Q: What is the target, and where does the antibody sit on it?

A: It is the quinol monooxygenase YgiN from Bacillales, possibly just one domain. The modelled site spans strands, helices and a loop near the C-terminus. All effects on binding here, like the structures, are a model's plausible guesses rather than measurements.

Q: The target sequence is: MIIIHAYLTVNPSQREEFLEKAKRVVTGTQAEAGNISYQLYEDAEQPNTFVILEKWQDQAAVAHHQQTAHFIQFNQDAAGLLAGPAQVEFYHVADNK

The starting antibody Fv is: VH: QVQLVQSGAEVKKPGSSVKVSCKASGGIIFNLTISWVRQAPGQGLEWMGWITAYYRSTNYAQKFQGRVIITADESSNTAYMELNSLKSEDTAVYYCAKYPSPRRRRKKPGNQFALEIWGQGTMVTVSS VL: DIVLTQTPLSLPVSLGDQASISCRSSQSLVDSDGNNNLHWYLQKPGQSPKLLIYKASNRASGVPDRFSGSGSGTDFTLKISRVEAEDLGVYFCSQMVNPRDITFGAGTKLELK

This is the structural model for those sequences.
Amino acid sequence: MIIIHAYLTVNPSQREEFLEKAKRVVTGTQAEAGNISYQLYEDAEQPNTFVILEKWQDQAAVAHHQQTAHFIQFNQDAAGLLAGPAQVEFYHVADNK
Amino acid sequence: QVQLVQSGAEVKKPGSSVKVSCKASGGIIFNLTISWVRQAPGQGLEWMGWITAYYRSTNYAQKFQGRVIITADESSNTAYMELNSLKSEDTAVYYCAKYPSPRRRRKKPGNQFALEIWGQGTMVTVSS
Amino acid sequence: DIVLTQTPLSLPVSLGDQASISCRSSQSLVDSDGNNNLHWYLQKPGQSPKLLIYKASNRASGVPDRFSGSGSGTDFTLKISRVEAEDLGVYFCSQMVNPRDITFGAGTKLELK
């Protein structure tokens, strides 16, 4: 199992557009056969600081996800909405080290 | 700790292209966002663009838009910067540098946007 | 583009002196989190730049406490309380308030008198 945390810092003026685009990638991603879970959360103490918490069956599922239209479209749409680069943590479960 | 190792020096003719590599070691390229910064001889630092490798998402400085292509390759654990239509003013040392990893808990502001680790640099000379 | 103006461009010192370097921005560097998005780097001769201070006042890992950063909004200062030989080189300030507009100051050369 693969766990991904994708941290997204969003420009306050573009919050509503970001949430609209994020809903589309969330919906599309949850329909992928290899996706276990995919949800967007916001930091309760830091508005416009988001994380996408992702669980995937394996590396092949992640590789397939990266080629989907909804992944590619979200990356294009989000390019101007973030206050800085997205920051990604990638974990292999059952190997905590 | 992540280390960034760049390709060797290159000499190019005006009008040609150069592709500089930046290989990550001690980490996975998909955990990284990589900036490219250049420095002409005796001059300051100039940002060219960055890539978030996992997303293949890029931002380019307006000055380089249309001439620069930044990519990343998972299988080789390497980022690349390609600069097209070279001119003599493109003679510079080209650096790759990474942004910090996310912090889960912090007692002070996170370091999300500073360039914490730099490659050794790649000299590109453009001359006829 | 956000313009960063460093002063002085050259700072001659003796070892043990206190040094002060200014960075002024054409626009506020307060980011969406309310932090000052201003960073300081040192480039020693023949080396890559190295991060010293991030978000105006936070020392990067392994940076001696003789380095301190201060300021807010548009005016920022890097101070060295006691200059050592290893501190010589060029100091750059940098900002990323807008991820499509990353800029550096022109640099301040810290050198022996």
């Amino acid at each position: 199992m693969i766990i991904i945390h994708a941290y997204l810092t969003v420009n306050p003026s573009q919050r509503e557009e970001f949430l609209e685009k994020a809903k589309r990638v969330v919906t599309g991603t949850q329909a992928e056969a290899g996706n276990i879970s995919y949800q967007l959360y916001e930091d309760a103490e830091q508005p416009n600081t988001f994380v996408i918490l992702e669980k995937w069956q394996d590396q092949a599922a992640v590789a397939h996800h990266q080629q989907t239209a909804h992944f590619i479209q979200f990356n294009q749409d989000a390019a101007g909405l973030l206050a800085g680069p997205a920051q990604v943590e990638f974990y292999h479960v059952a190997d905590n080290k | 700790q992540v280390q960034l190792v760049q390709s060797g020096a290159e000499v190019k003719k005006p009008g040609s292209s150069v592709k500089v590599s930046c290989k990550a070691s001690g980490g996975i390229i998909f955990n990284l966002t990589i900036s490219w910064v250049r420095q002409a001889p005796g001059q300051g630092l100039e940002w060219m663009g960055w890539i978030t490798a996992y997303y293949r998402s890029t931002n380019y400085a307006q000055k380089f838009q249309g001439r620069v292509i930044i990519t990343a390759d998972e299988s080789s654990n390497t980022a690349y910067m390609e600069l097209n239509s070279l001119k003599s003013e493109d003679t510079a040392v080209y650096y790759c540098a990474k942004y910090p990893s996310p912090r889960r808990r912090r007692k002070k502001p996170g370091n999300q946007f500073a360039l914490e680790i730099w490659g050794q640099g790649t000299m590109v000379t453009v001359s006829s | 583009d956000i313009v960063l103006t460093q002063t002085p461009l050259s700072l001659p010192v003796s070892l043990g002196d206190q040094a002060s370097i200014s960075c002024r921005s054409s626009q506020s560097l307060v980011d969406s989190d309310g932090n000052n998005n201003l960073h300081w780097y040192l480039q020693k001769p023949g080396q890559s730049p190295k991060l010293l201070i991030y978000k105006a006042s936070n020392r990067a890992s392994g940076v001696p406490d003789r380095f301190s950063g201060s300021g807010s909004g548009t005016d920022f200062t890097l101070k060295i309380s006691r200059v050592e030989a290893e501190d010589l080189g060029v100091y750059f300030c940098s900002q990323m308030v807008n991820p499509r507009d990353i800029t550096f100051g022109a640099g301040t050369k810290l050198e022996l008198k």

How do we name residues?

A: Numbering is sequential along each chain. Antibody residues carry HC or LC, for heavy or light chain, and all others are the target's. Each candidate is compared with the parent, the best design so far.

Q: What does HC Y55M do in CDR-H2?

A: It is predicted to bind far better and becomes the parent. Methionine keeps the tyrosine's contacts with Asn75 and Ala86, including the backbone hydrogen bond to Asn75, and trades Ala6, Phe71 and Val88 for Leu8. Next door, HC Tyr54 leaves Val62 and hydrogen-bonds to Glu54. A flexible hydrophobic chain may fit here better than a rigid ring.

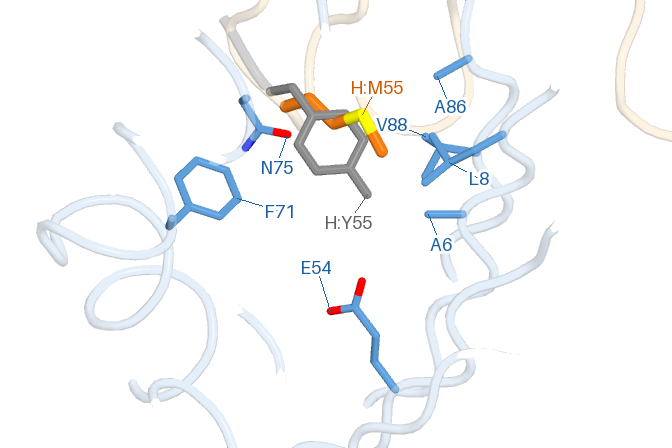
HC Y55M near Leu8, Asn75 and Ala86, with the old side chain gray, the new one orange and target residues blue. The close-ups each come from a single predicted structure, whose polar contacts are dashed; some don't hold up in repeat predictions, and the text doesn't count them.

Q: How about HC Y54N with HC R104K in CDR-H3?

A: This candidate is predicted to bind far worse. In the parent, HC Tyr54 nestles among Ile4, Glu54, Gln66, Phe71 and Val88, while HC Arg104 forms a salt bridge with Glu89 and a hydrogen bond with Tyr91. The mutant has no reliable placement, and either change could be responsible.

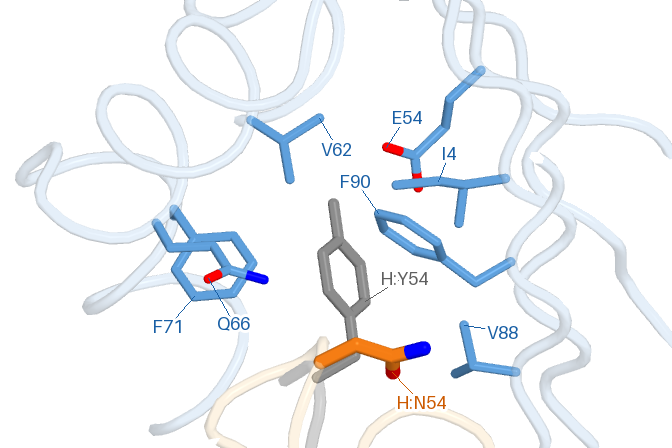
HC Y54N with Ile4, Glu54, Gln66, Phe71 and Val88.

Q: And HC P109I, in CDR-H3?

A: It is predicted to be harmless, with no gain, so the parent stays. Proline makes no lasting contact, whereas isoleucine meets Tyr7 and Thr49 and its backbone hydrogen-bonds to Gln46. Why these additions bring no benefit is unclear.

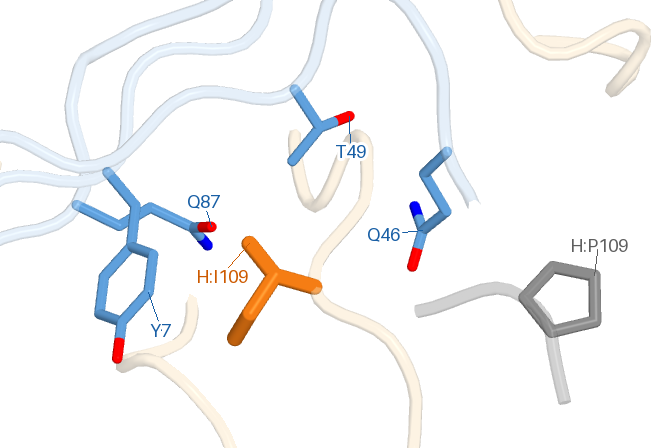
HC P109I near Tyr7, Gln46 and Thr49, with the old binder overlaid on the new pose.

Q: What of HC T33W in CDR-H1, with HC Y54T and HC R56T?

A: They are expected to reduce affinity sharply, and the binding mode becomes uncertain. In the parent, HC Thr33 touches Pro85 and hydrogen-bonds to the Ala86 backbone, and HC Arg56 rests on Gln66. Tryptophan may crowd the loop, and threonine may underfill the space of HC Tyr54, but the effects cannot be separated.

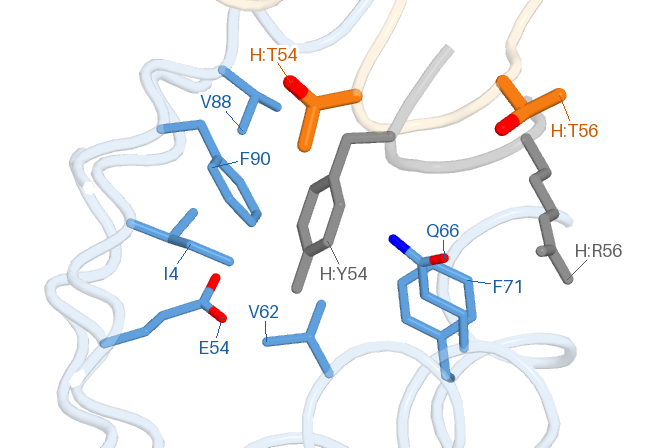
HC Y54T and HC R56T around Glu54, Gln66 and Phe71.

Q: Suppose HC T52M in CDR-H2 joins LC R100Y in CDR-L3?

A: The pair underperforms badly in silico. Methionine adds Pro85 to the threonine's Ala86 contact. Tyrosine keeps the arginine's hydrogen bond to the Ala79 backbone, adds one to Gly80 and lies against both. However, HC Trp50 loses Pro85 and HC Phe30 loses Gln66, so the new side chains may displace their neighbours.

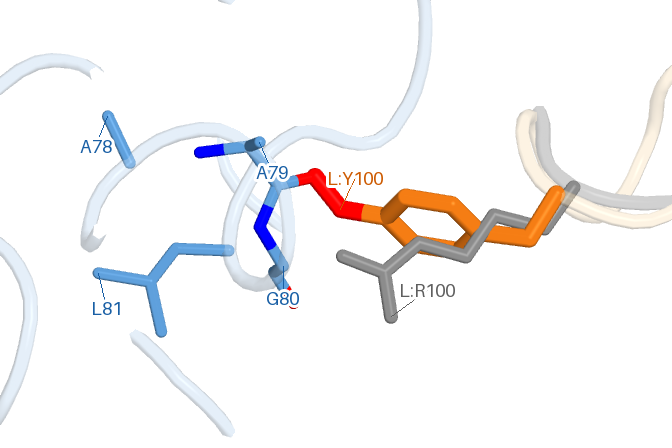
LC R100Y beside Ala79 and Gly80.

Q: How do HC F30L, HC T52E and HC R106K fare?

A: They are predicted to be very harmful. Leucine in CDR-H1 keeps Phe90 but loses Gln66, and lysine in CDR-H3 drops a faint contact with Gln46. Glutamate brings a charge against nonpolar Ala86 and Val88, which may be costly. Elsewhere, HC Tyr99 leaves Pro85 and framework HC Glu74 loses its hydrogen bond to Gln59.

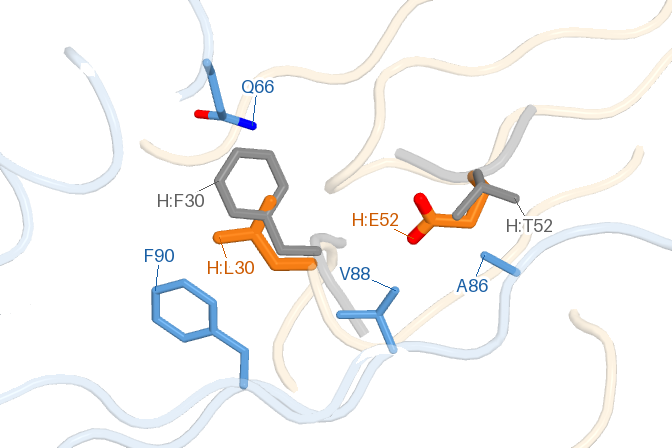
HC F30L and HC T52E with Gln66, Ala86, Val88 and Phe90.

Q: What about HC I28M, HC M55N and HC Q112L?

A: This candidate is predicted to bind much worse. HC Met28 in CDR-H1 adds His92 to the existing Phe90 contact, and HC position 112 has no stable contact either way. Asparagine hydrogen-bonds to Asn75 but gives up the methionine's packing with Leu8 and Ala86, a plausible cause. The hydrogen bonds from HC Tyr54 to Glu54 and HC Thr33 to Ala86 also disappear.

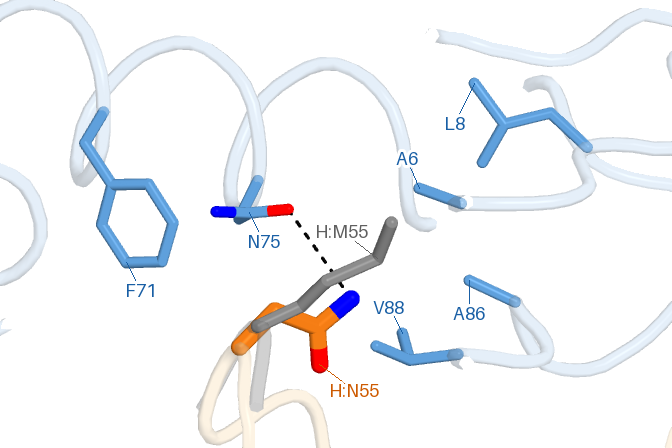
HC M55N near Leu8, Asn75 and Ala86.

Q: And HC Y54V with HC R104K?

A: They are expected to reduce affinity greatly, and no dependable pose emerges. Valine is hydrophobic but lacks the tyrosine's reach and its hydroxyl for Glu54. Lysine keeps the charge, though it may not reproduce the arginine's hold on Glu89 and Tyr91.

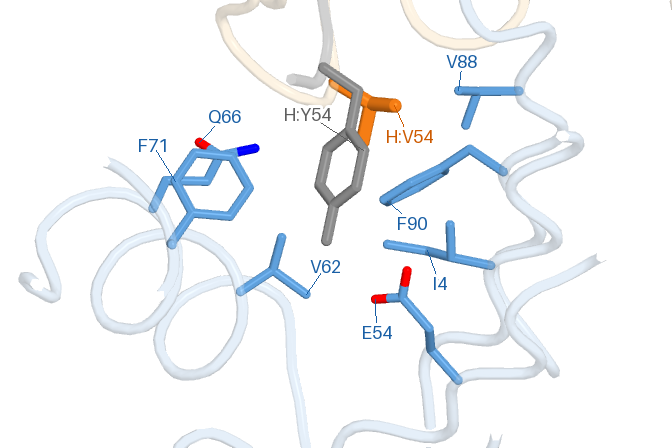
HC Y54V with Ile4, Glu54, Phe71 and Val88.

Q: What follows from HC T33I, HC Y54S and HC R106P?

A: The trio underperforms severely in silico, with no trustworthy pose. Isoleucine has no hydroxyl for the Ala86 backbone, serine is far smaller than tyrosine, and proline may restrict CDR-H3 where arginine only grazes Gln46. Every replacement of HC Tyr54 leaves the pose uncertain, which suggests an anchor, although none comes alone.

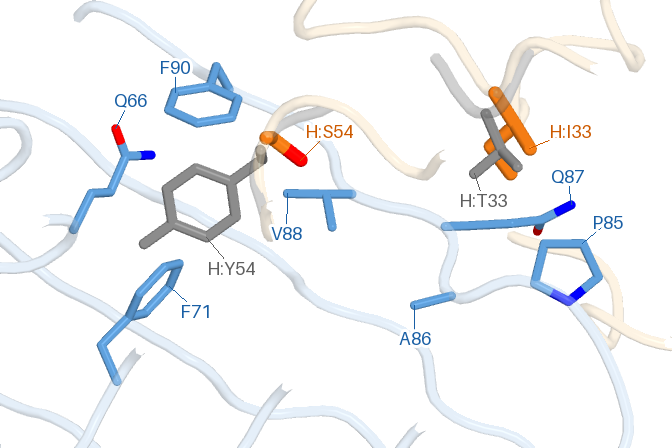
HC Y54S and HC T33I around Phe71, Pro85, Ala86 and Val88.

Q: Does HC F113I in CDR-H3 matter?

A: It is predicted to bind about equally well and is not kept. Phenylalanine lies against Gly84 and Pro85, while isoleucine only brushes them and Ala83. The ring appears dispensable.

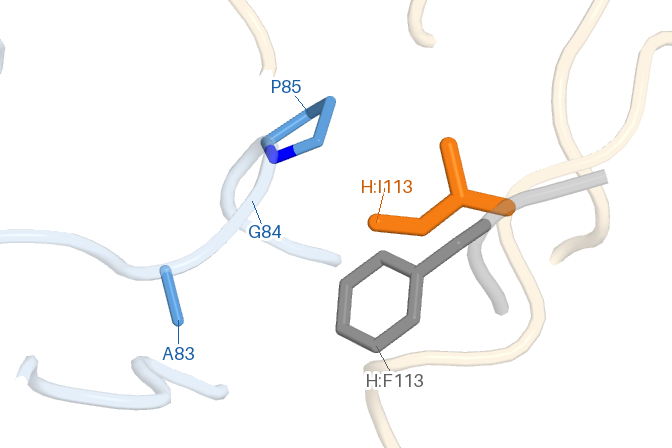
HC F113I beside Ala83, Gly84 and Pro85.

Q: How about HC N31S, LC P99A and LC R100S?

A: Affinity is expected to stay about level, so the parent stands. The serines give up hydrogen bonds to the target's backbone, HC Asn31's at Phe90 and LC Arg100's at Ala79. Alanine keeps Gly84 and, having the amide hydrogen that proline lacks, can form a backbone hydrogen bond with Ala83. Gains and losses may cancel.

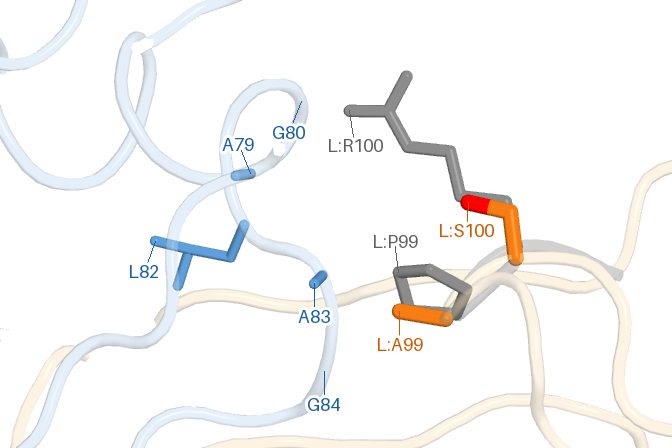
LC P99A and LC R100S near Ala79, Ala83 and Gly84.

Q: And HC M55S alone?

A: It is predicted to be very harmful. Serine touches only Asn75, losing Leu8, Ala86 and the backbone hydrogen bond, and HC Tyr54 slips from Glu54 back to Val62. Unlike tyrosine, asparagine and serine, methionine reaches Leu8, and it may also help seat its neighbour.

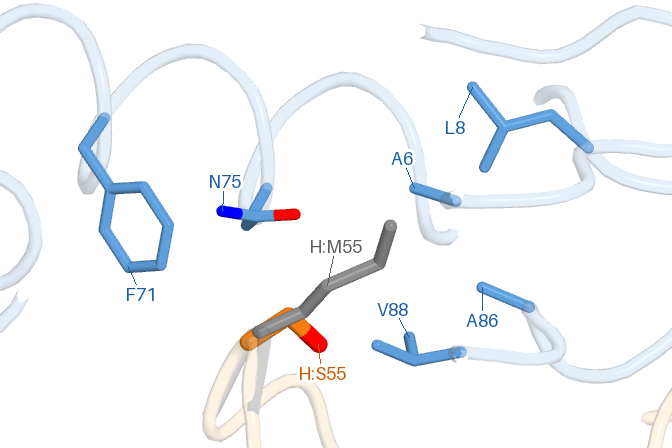
HC M55S near Leu8, Asn75 and Ala86.

Q: What happens with HC T33S and HC N111L?

A: The pair is expected to enhance affinity and becomes the parent. Serine keeps both the Pro85 contact and the Ala86 hydrogen bond, while HC position 111 in CDR-H3 stays clear of the target. HC Asn59 gains a hydrogen bond to the Ala79 backbone and HC Phe113 reaches Ala83, though packing with Phe90 and Gly84 loosens. Losing a methyl may let the loop settle, but either mutation could account for the gain.

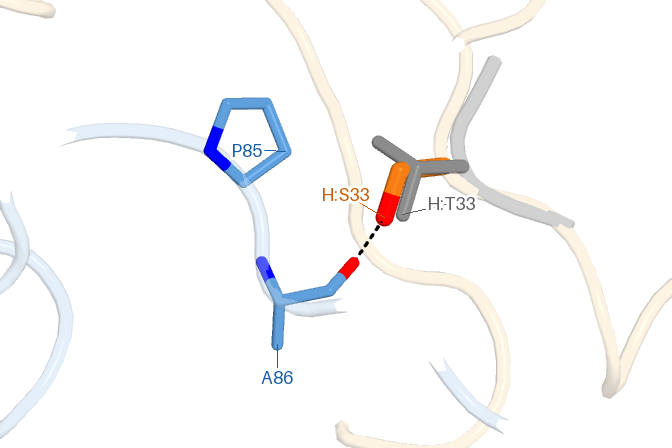
HC T33S beside Pro85 and Ala86.

Q: What does HC S57T do in CDR-H2?

A: It is predicted to be neutral and is not kept. Serine leans on Asn75, whereas threonine hydrogen-bonds to that residue's backbone and touches Ala79, apparently an even trade.

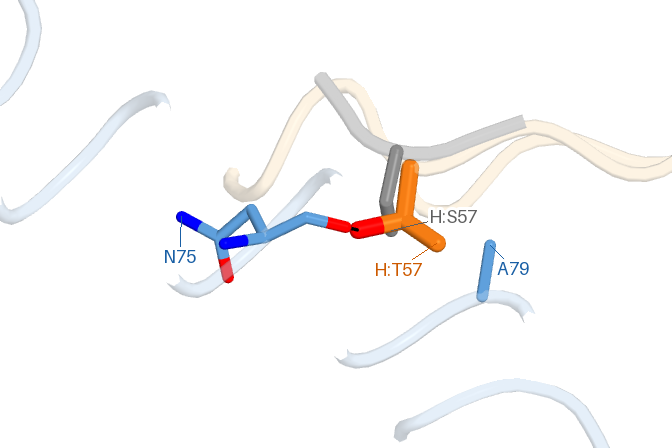
HC S57T with Asn75 and Ala79.

Q: And HC I28F, HC K108R and LC P99A together?

A: This candidate outperforms the parent in silico and replaces it. Phenylalanine keeps the isoleucine's contact with Phe90, perhaps with better aromatic packing. Alanine touches Gly84 as well as Ala83, and HC position 108 makes no lasting contact before or after. No mutation can be singled out.

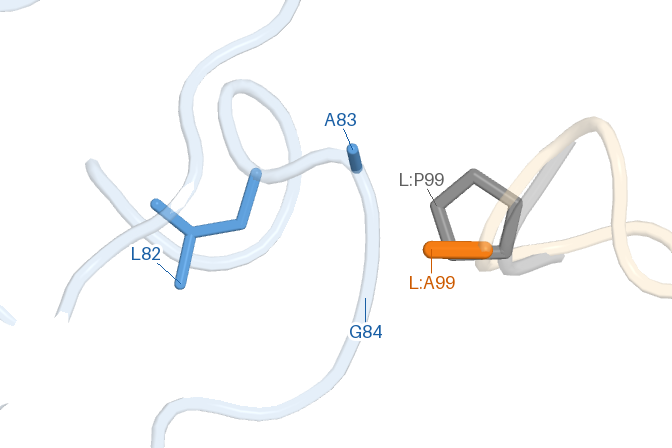
LC P99A beside Leu82, Ala83 and Gly84.

Q: What about LC D33N in CDR-L1?

A: It is predicted to bind about the same, so the parent stays. Aspartate has no stable partner and asparagine merely grazes Gln46, so the charge seems unimportant. LC Ala99 gains a backbone hydrogen bond with Ala83, without evident benefit.

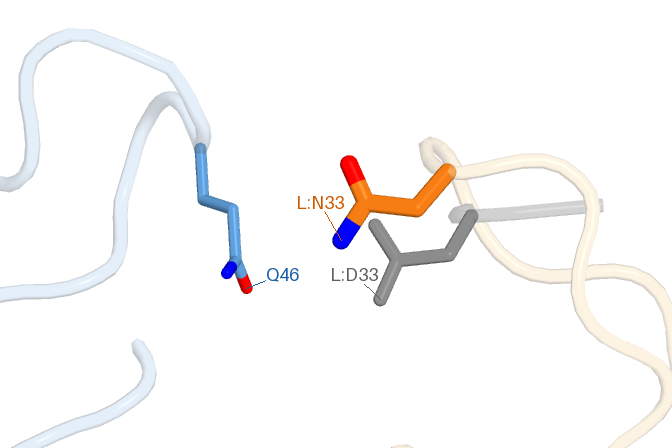
LC D33N near Gln46.

Q: Which design is best overall?

A: It carries HC I28F, HC T33S, HC Y55M, HC K108R, HC N111L and LC P99A. It is predicted to bind far better than the start, with a confidently modelled interface. Its sequence is: VH: QVQLVQSGAEVKKPGSSVKVSCKASGGFIFNLSISWVRQAPGQGLEWMGWITAYMRSTNYAQKFQGRVIITADESSNTAYMELNSLKSEDTAVYYCAKYPSPRRRRKRPGLQFALEIWGQGTMVTVSS VL: DIVLTQTPLSLPVSLGDQASISCRSSQSLVDSDGNNNLHWYLQKPGQSPKLLIYKASNRASGVPDRFSGSGSGTDFTLKISRVEAEDLGVYFCSQMVNARDITFGAGTKLELK

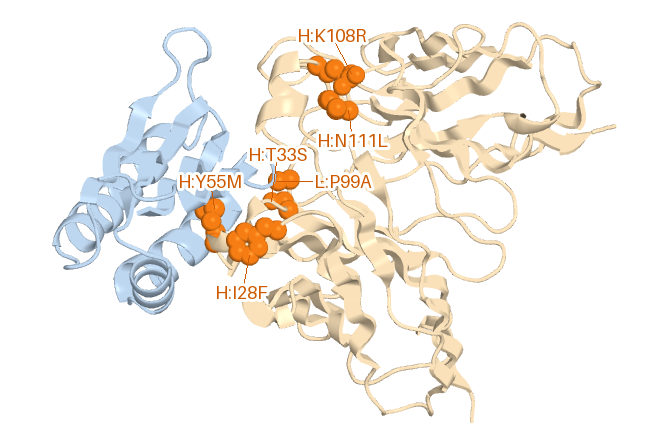
The final complex, with the target pale blue, the binder pale orange and side chains that differ from the start as orange spheres.

Q: What does this target want from a binder?

A: The predictions favor a CDR-H2 core, with tyrosine at HC 54 to fill the space by Ile4, Phe71 and Val88 and hydrogen-bond to Glu54, and methionine at HC 55 to reach Leu8 and Ala86. They favor small hydroxyl side chains at HC 33 and HC 52 against the Ala86 backbone, with HC Trp50 and HC Tyr99 covering Pro85. The best model also has phenylalanines at HC 28 and HC 30 on Phe90, LC Ala99 against Ala83 and Gly84, and a CDR-H3 arginine, now HC Arg106, paired with Glu89.

They disfavor short polar residues at HC 55 and, judging only from combined mutations, smaller residues at HC 54 or larger ones at HC 33 and HC 52. Extra contacts at the rim do not by themselves improve predicted binding.